# Fitting a minibinder to the edge of a FeoA domain

An exposed β-strand offers backbone hydrogen bonds to almost any strand that lines up beside it, so a specific binder must also match the surrounding side chains. On this target, a FeoA domain protein from Actinomycetes, the strand lies beside a helix where leucines mingle with arginines and an aspartate. The problem was to cover nonpolar surface while leaving those charges with partners or water.

Target sequence: MSTTTTEPTPLSLLRRGQRGRVTAVTEERGSQLARRLVDLGLEPGREVLVGRRAPLGDPTTYTVADYCLSLRRREAALVMVEVLA

Starting sequence of the 81-residue minibinder: GYEKLEIDGVELVIEPLSENTKVAIFRTGDSINRIYLEGEPEPNFKPKNITYFMDLDDPGEDFKLALSIFRKVLEEVKAQQ

Folding the sequences together gives this model.
């Protein structure tokens, strides 16, 4: 049996109703965008609940603390999480 | 009709979307910011859910201003609960 590995998963791949704990925000699309995502509350240790997707398929709403952020898939893809459930 | 208010020198336009949803729209630099407020319908509209949409692609020194405005709106909504 192969070793179970907990791999970081992009937040954009989680489905509605799933929860993730942020592990990092990648800088592959620039350090400024990554900093902005962290400043909005998507910092390591933060739990995020995946909400509804807009009728046109993007963006998706994510619950962070006591508010929600509407993120496009390309933005949510930068947020790496450990899937919690 | 539209409502208007000012926070930190920035004009916010409040637009009703439905009986239980309003959006506060404001500009910082070249970015458009939207804060969706969902709650109990008129006449006693009180927001219960707050969703922030910010255009994160635009470069600009105004991100901190936009975030500050969002936090002030968030605090005002929480004070009403």
């Amino acid at each position: 049996m192969s070793t179970t590995t907990t791999e970081p998963t992009p937040l954009s791949l989680l489905r509605r109703g799933q929860r993730g704990r942020v592990t990092a925000v990648t800088e592959e699309r620039g350090s400024q965008l990554a900093r902005r995502l962290v400043d909005l509350g998507l910092e390591p240790g933060r739990e995020v609940l995946v909400g509804r997707r807009a009728p046109l398929g993007d963006p998706t709403t994510y619950t962070v603390a006591d508010y929600c952020l509407s993120l496009r898939r390309r933005e949510a893809a930068l947020v790496m999480v450990e899937v919690l459930a | 009709g539209y409502e208007k208010l000012e926070i930190d020198g920035v004009e916010l336009v409040i637009e009703p979307l439905s009986e239980n949803t309003k959006v506060a729209i404001f500009r910082t630099g070249d970015s458009i910011n939207r804060i969706y407020l969902e709650g109990e319908p008129e006449p006693n509209f009180k927001p219960k859910n707050i969703t922030y949409f910010m255009d994160l692609d635009d470069p600009g020194e105004d991100f901190k201003l936009a975030l500050s405005i969002f936090r002030k709106v968030l605090e005002e909504v929480k004070a009403q609960q």

All structures and outcomes here were computed by a predictive model, and none was measured.

Binder residues 50 to 53 formed a strand alongside target Cys68 to Ser70. The following loop set binder Leu56 among the target's leucines, and a binder helix crossed target Arg36, Asp39 and Tyr67. Each variant was compared with its parent, the best design up to that point. All replacements were in the binder.

## I50L

Binder Ile50 formed a main-chain hydrogen bond with target Cys68. With leucine there, the ranking was essentially unchanged, and Ile50 stayed. The bond persisted, as expected of a contact that needs no particular side chain.

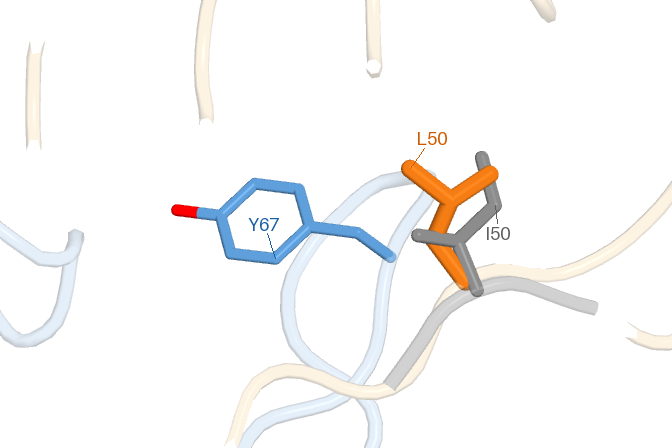
I50L beside target Tyr67, with the old side chain gray, the new one orange and the target blue. The close-ups each come from a single predicted structure, whose polar contacts are dashed; the text counts only contacts that most of the models share.

## T51V and L67F

Binder Thr51, in the strand, touched target Cys68, while Leu67, in the binder helix, touched target Asp39. The double replacement ranked worse and was dropped. Val51 additionally reached target Thr61, and Phe67 target Leu40, but binder Arg71 lost its hydrogen bond to the Asp39 backbone. That loss may have outweighed the added packing, though neither replacement was tested alone.

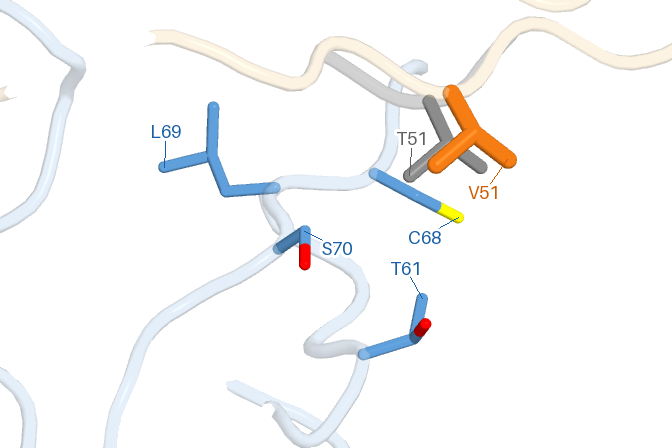
T51V with target Thr61, Cys68, Leu69 and Ser70.

## F63L and L67K

In the binder helix, Phe63 lay against target Arg36, Asp39 and Leu40, and Leu67 against Asp39. This variant came out far behind in the prediction and was discarded. The model could not place it reliably, perhaps because the helix face had lost too much nonpolar surface.

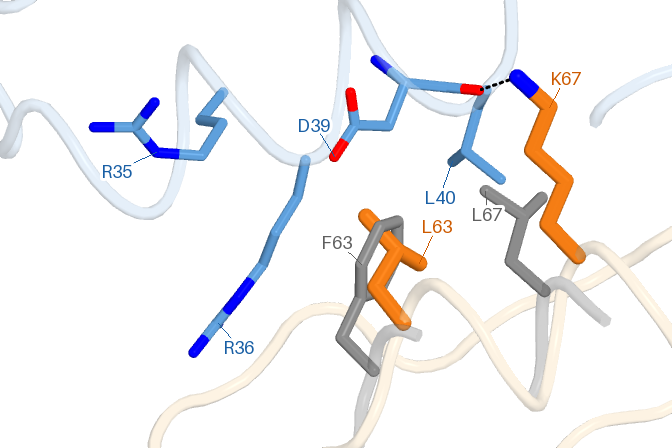
F63L and L67K with target Arg35, Arg36, Asp39 and Leu40.

## G60E

Gly60, early in the binder helix, only grazed target Gln32 and Arg36. With glutamate the modelled interface improved, and this variant became the parent. Glu60 hydrogen-bonded to Gln32 and formed salt bridges with target Arg35 and Arg36. Matching this positive patch probably explained the gain, which came although binder Phe63 lost contact with target Leu40.

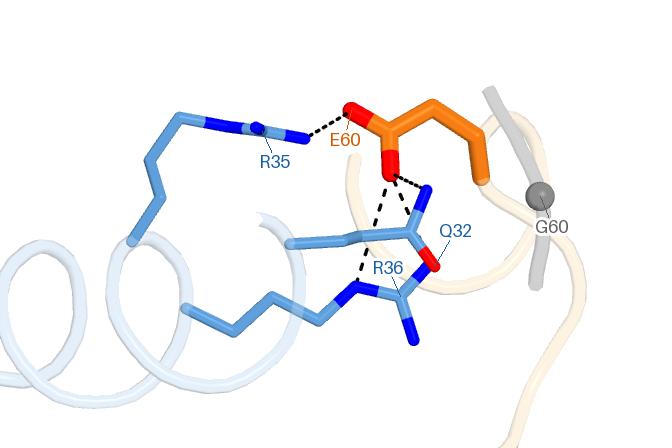
G60E with target Gln32, Arg35 and Arg36.

## F70W and K78Y

Farther along the binder helix, Phe70 rested on target Tyr67 and Lys78 formed a salt bridge with target Asp66. Replacing both made the design far less likely to bind, by the model, and the parent stood. No dependable arrangement emerged. Crowding by tryptophan, loss of the charge pair, or both could have been responsible.

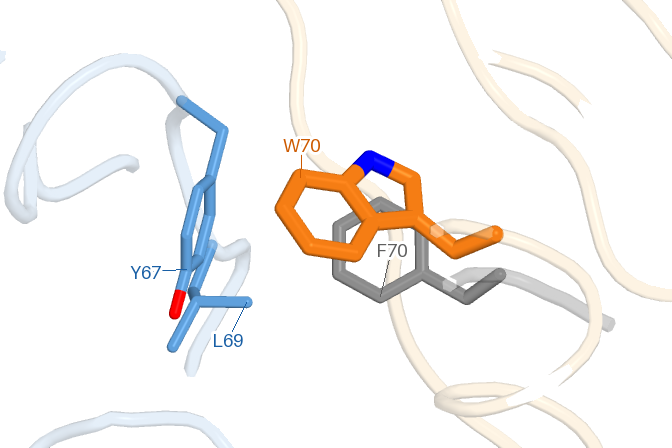
F70W laid onto the parent's pose, with target Tyr67 and Leu69.

## F70V

Here binder Phe70, the ring against target Tyr67, became valine. The variant ranked worse and was not kept. Val70 made no lasting target contact, and binder Glu60 lost its hydrogen bond to target Gln32. Binder Tyr52 now touched Tyr67, but apparently could not make up for valine's short reach.

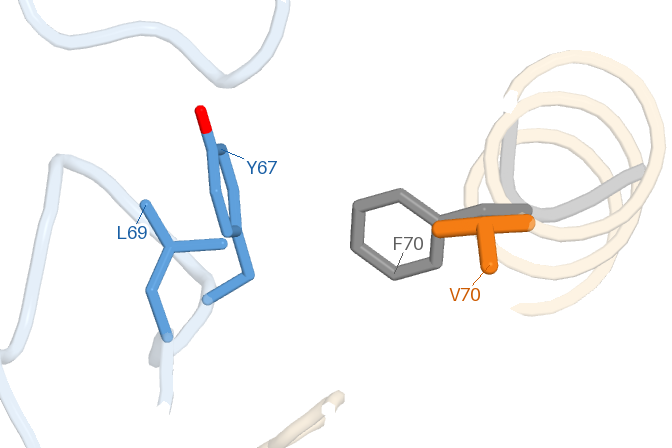
F70V with target Tyr67 and Leu69.

## F63E and F70W

In the parent, binder Phe63 touched target Arg36 and binder Phe70 touched target Tyr67. The modelled interface deteriorated sharply with these replacements, so both phenylalanines stayed. The complex was too uncertain to read contacts from. Burying a carboxylate near target Asp39 could be costly, but the tryptophan might equally have been at fault.

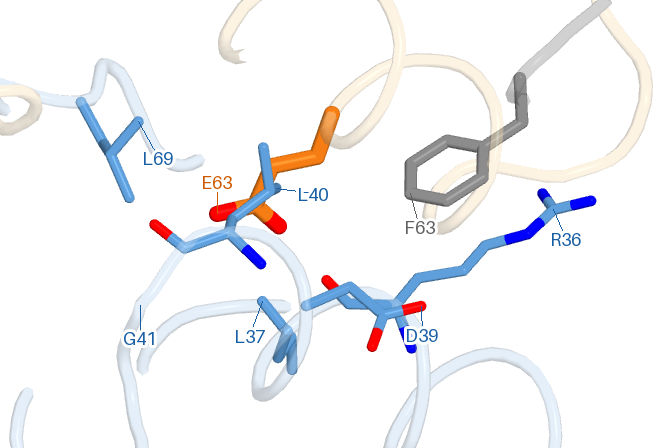
F63E laid onto the parent's pose, with target residues including Arg36, Asp39 and Leu40.

## F53D and P59D

Binder Phe53, in the strand, lay against target Ser70, and binder Pro59, in the loop, brushed target Arg36. The pair came out ahead, and both replacements were carried forward. Asp53 kept the Ser70 contact and added a salt bridge with target Arg72, while Asp59 remained at the margin. Binder Lys78 also settled against target Asp66. The contacts suggested that an acid suited the neighbourhood of Arg72, although this variant could not divide the credit.

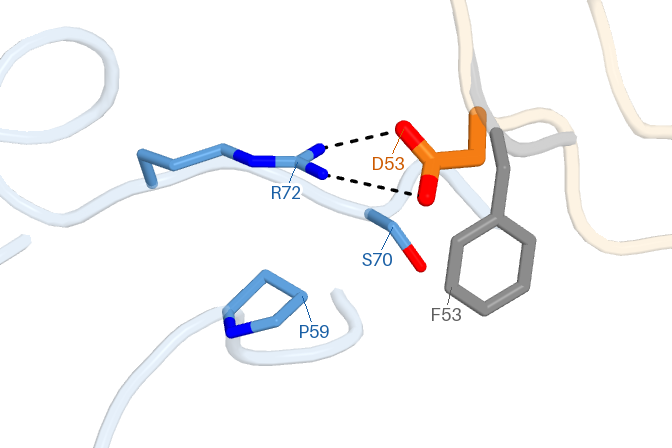
F53D with target Pro59, Ser70 and Arg72.

## Y52L

Binder Tyr52 paired its backbone with target Cys68 and Ser70 and leaned on target Leu40. The leucine variant ranked better and became the parent. Leu52 preserved the pairing and touched target Leu69, as did binder Thr51. Binder Leu67 regained target Asp39, while binder Met54 left Leu40. A wholly nonpolar side chain may have suited this leucine-lined spot better than one bearing a hydroxyl.

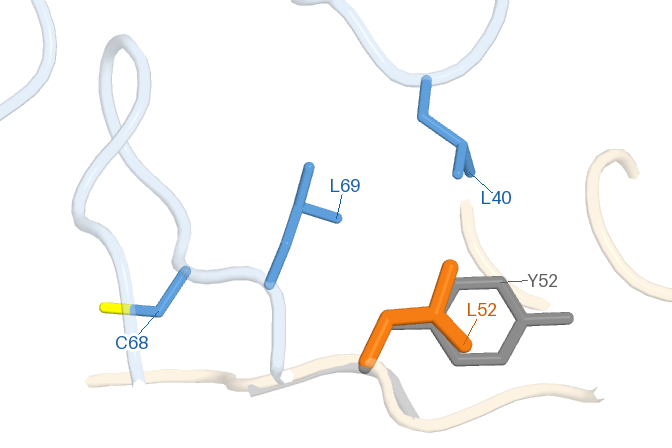
Y52L with target Leu40, Cys68 and Leu69.

## D53E

Binder Asp53 touched target Ser70, though in this parent it lacked the salt bridge to target Arg72. Lengthening it to glutamate left the prediction level, and Asp53 was retained. Glu53 made the same contact, suggesting room for either acid.

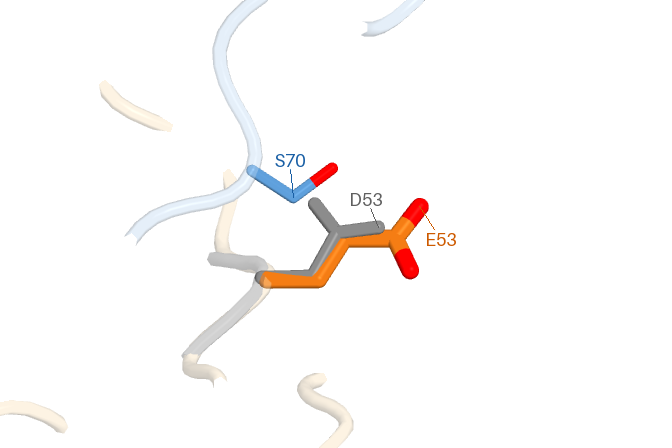
D53E with target Ser70.

## L52F

Binder Leu52, which sat against target Leu69, became phenylalanine. The two designs ranked alike, so leucine remained. Phe52 kept the strand pairing and touched target Leu40 instead. Since a ring was tolerated, tyrosine's earlier disadvantage plausibly lay in its hydroxyl.

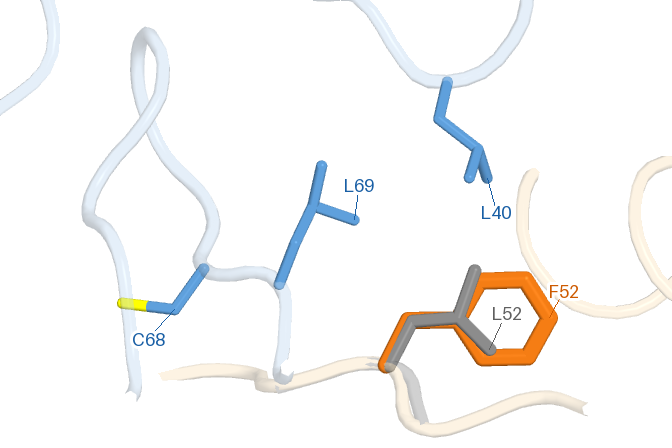
L52F with target Leu40, Cys68 and Leu69.

## F63L

Binder Phe63, now spanning target Arg36 and Asp39, was replaced on its own. The variant ranked far worse and was set aside. Leu63 reached Arg36 but not Asp39, while binder Leu67 gained target Leu40. These modest shifts hardly explained so large a drop, but a flat ring probably covered the target helix in a way that a branched chain could not.

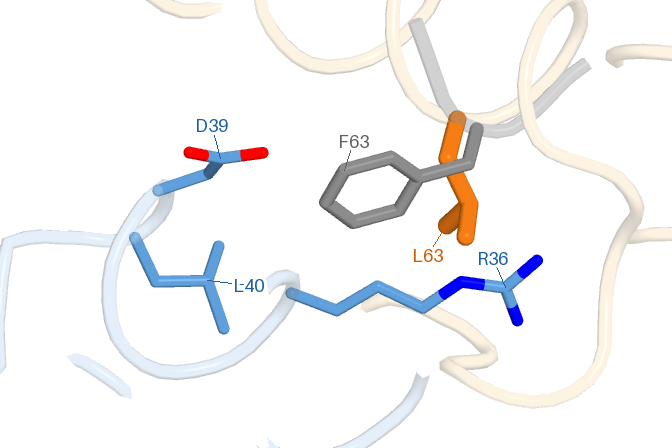
F63L with target Arg36, Asp39 and Leu40.

## D53E and D59P

Binder Asp53 contacted target Ser70, and binder Asp59 scarcely reached target Arg36. The variant came out about even with the parent, which was kept. Both new residues behaved like the old, while binder Phe63 gained target Leu40 and binder Lys78 eased away from target Asp66. Restoring proline had no evident cost, which pointed to position 53 as the likelier source of the gain from F53D and P59D.

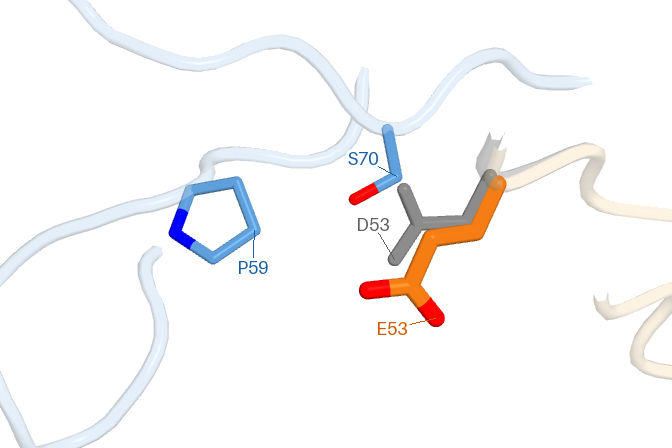
D53E with target Pro59 and Ser70.

## F63Y

This replacement added a hydroxyl to the binder ring lying on target Arg36 and Asp39. By the model, binding was about as likely as before, and Phe63 stayed. Tyr63 still rested on Arg36 and hydrogen-bonded to its backbone and to Asp39, which binder Leu67 no longer touched. The ring seemed to be what mattered, with the added bonds bringing no net benefit.

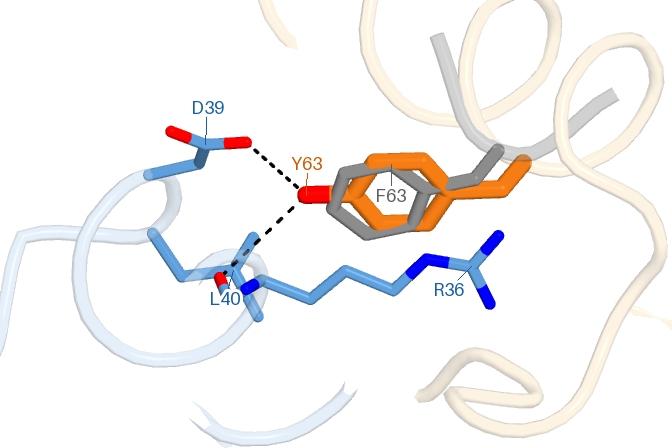
F63Y with target Arg36, Asp39 and Leu40.

## L52M

Methionine took the place of binder Leu52, next to target Leu69. The ranking held steady, and the parent was unchanged. Met52 kept the backbone bonds but lost Leu69, while binder Met54 touched target Leu40 and binder Asp53 paired with target Arg72. Position 52 appeared to accept several nonpolar shapes.

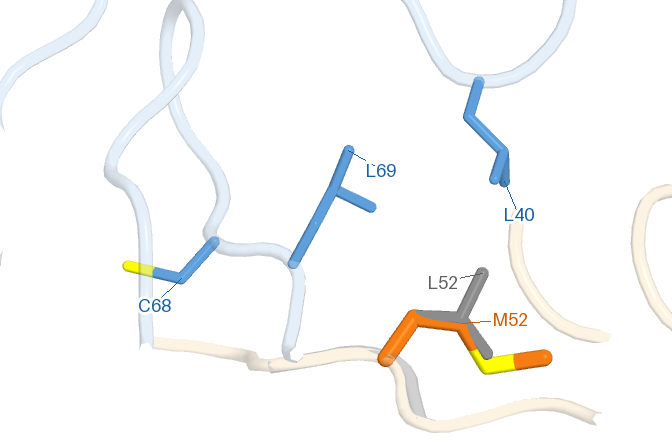
L52M with target Leu40, Cys68 and Leu69.

## N49V

Asn49, in the binder strand, had no consistent target contact. Valine made no appreciable difference to the ranking and was not adopted. It merely skimmed target Cys68, probably too lightly to matter. Elsewhere, binder Asp53 bridged to target Arg72 and binder Lys78 lost its packing against target Asp66.

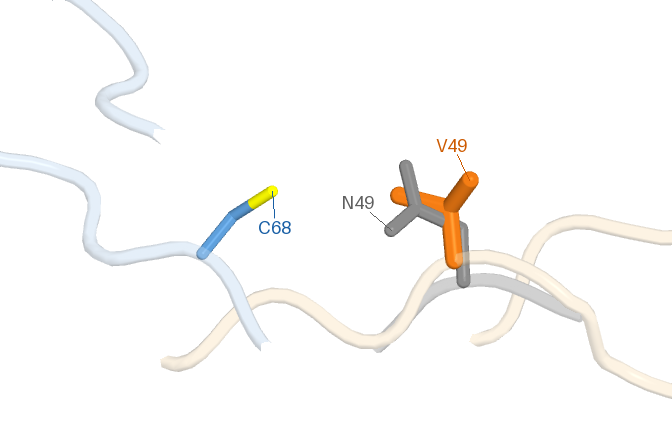
N49V with target Cys68.

## D57Y

In this parent, Asp57 of the binder loop made only glancing contact with target Arg36 and Arg72. The tyrosine variant finished neither ahead nor behind, and Asp57 remained. Tyr57 lay against target Leu33 and Glu75 and hydrogen-bonded to the latter, but binder Leu56 lost target Leu37. The gain and loss may have cancelled.

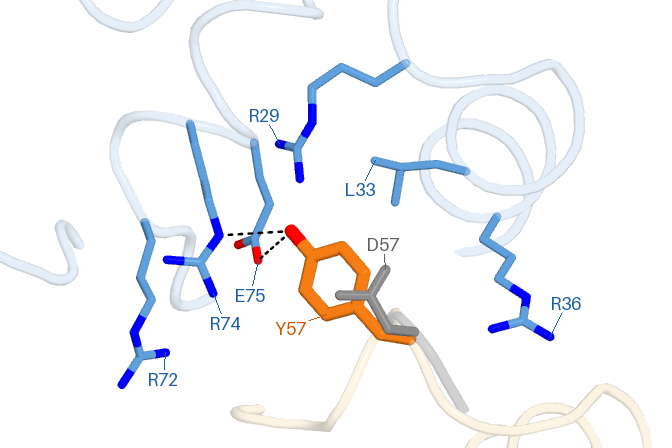
D57Y with target Arg29, Leu33, Arg36, Arg72, Arg74 and Glu75.

## Y52L, F53D, P59D and G60E together

The best design combined these four replacements. It ranked far better than the start, and its interface was predicted with confidence.

Final sequence: GYEKLEIDGVELVIEPLSENTKVAIFRTGDSINRIYLEGEPEPNFKPKNITLDMDLDDDEEDFKLALSIFRKVLEEVKAQQ

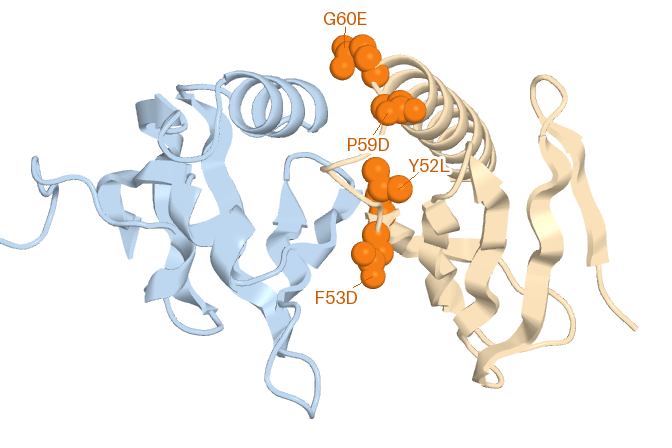
The final complex, with the target pale blue, the binder pale orange and the side chains that differ from the start as orange spheres.

The predictions favored a binder strand paired through positions 50 and 52 with target Cys68 and Ser70. Position 52 did best with a nonpolar side chain, whether leucine, phenylalanine or methionine. Acids were favored facing the target's arginines: glutamate at 60 for Arg36, and probably aspartate or glutamate at 53 near Arg72, although that salt bridge came and went.

On the binder helix, the model preferred phenylalanine or tyrosine at 63, over target Arg36 and Asp39, and phenylalanine at 70, against target Tyr67. Binder Leu56, Leu67 and Leu74 supplied further packing, and Asp58, Arg71 and Lys78 polar contacts, though none was varied alone. The predictions argued against smaller aliphatic residues at 63 or 70 and against tyrosine at 52. Tryptophan at 70 was also suspect, having appeared only in double replacements that fell far behind.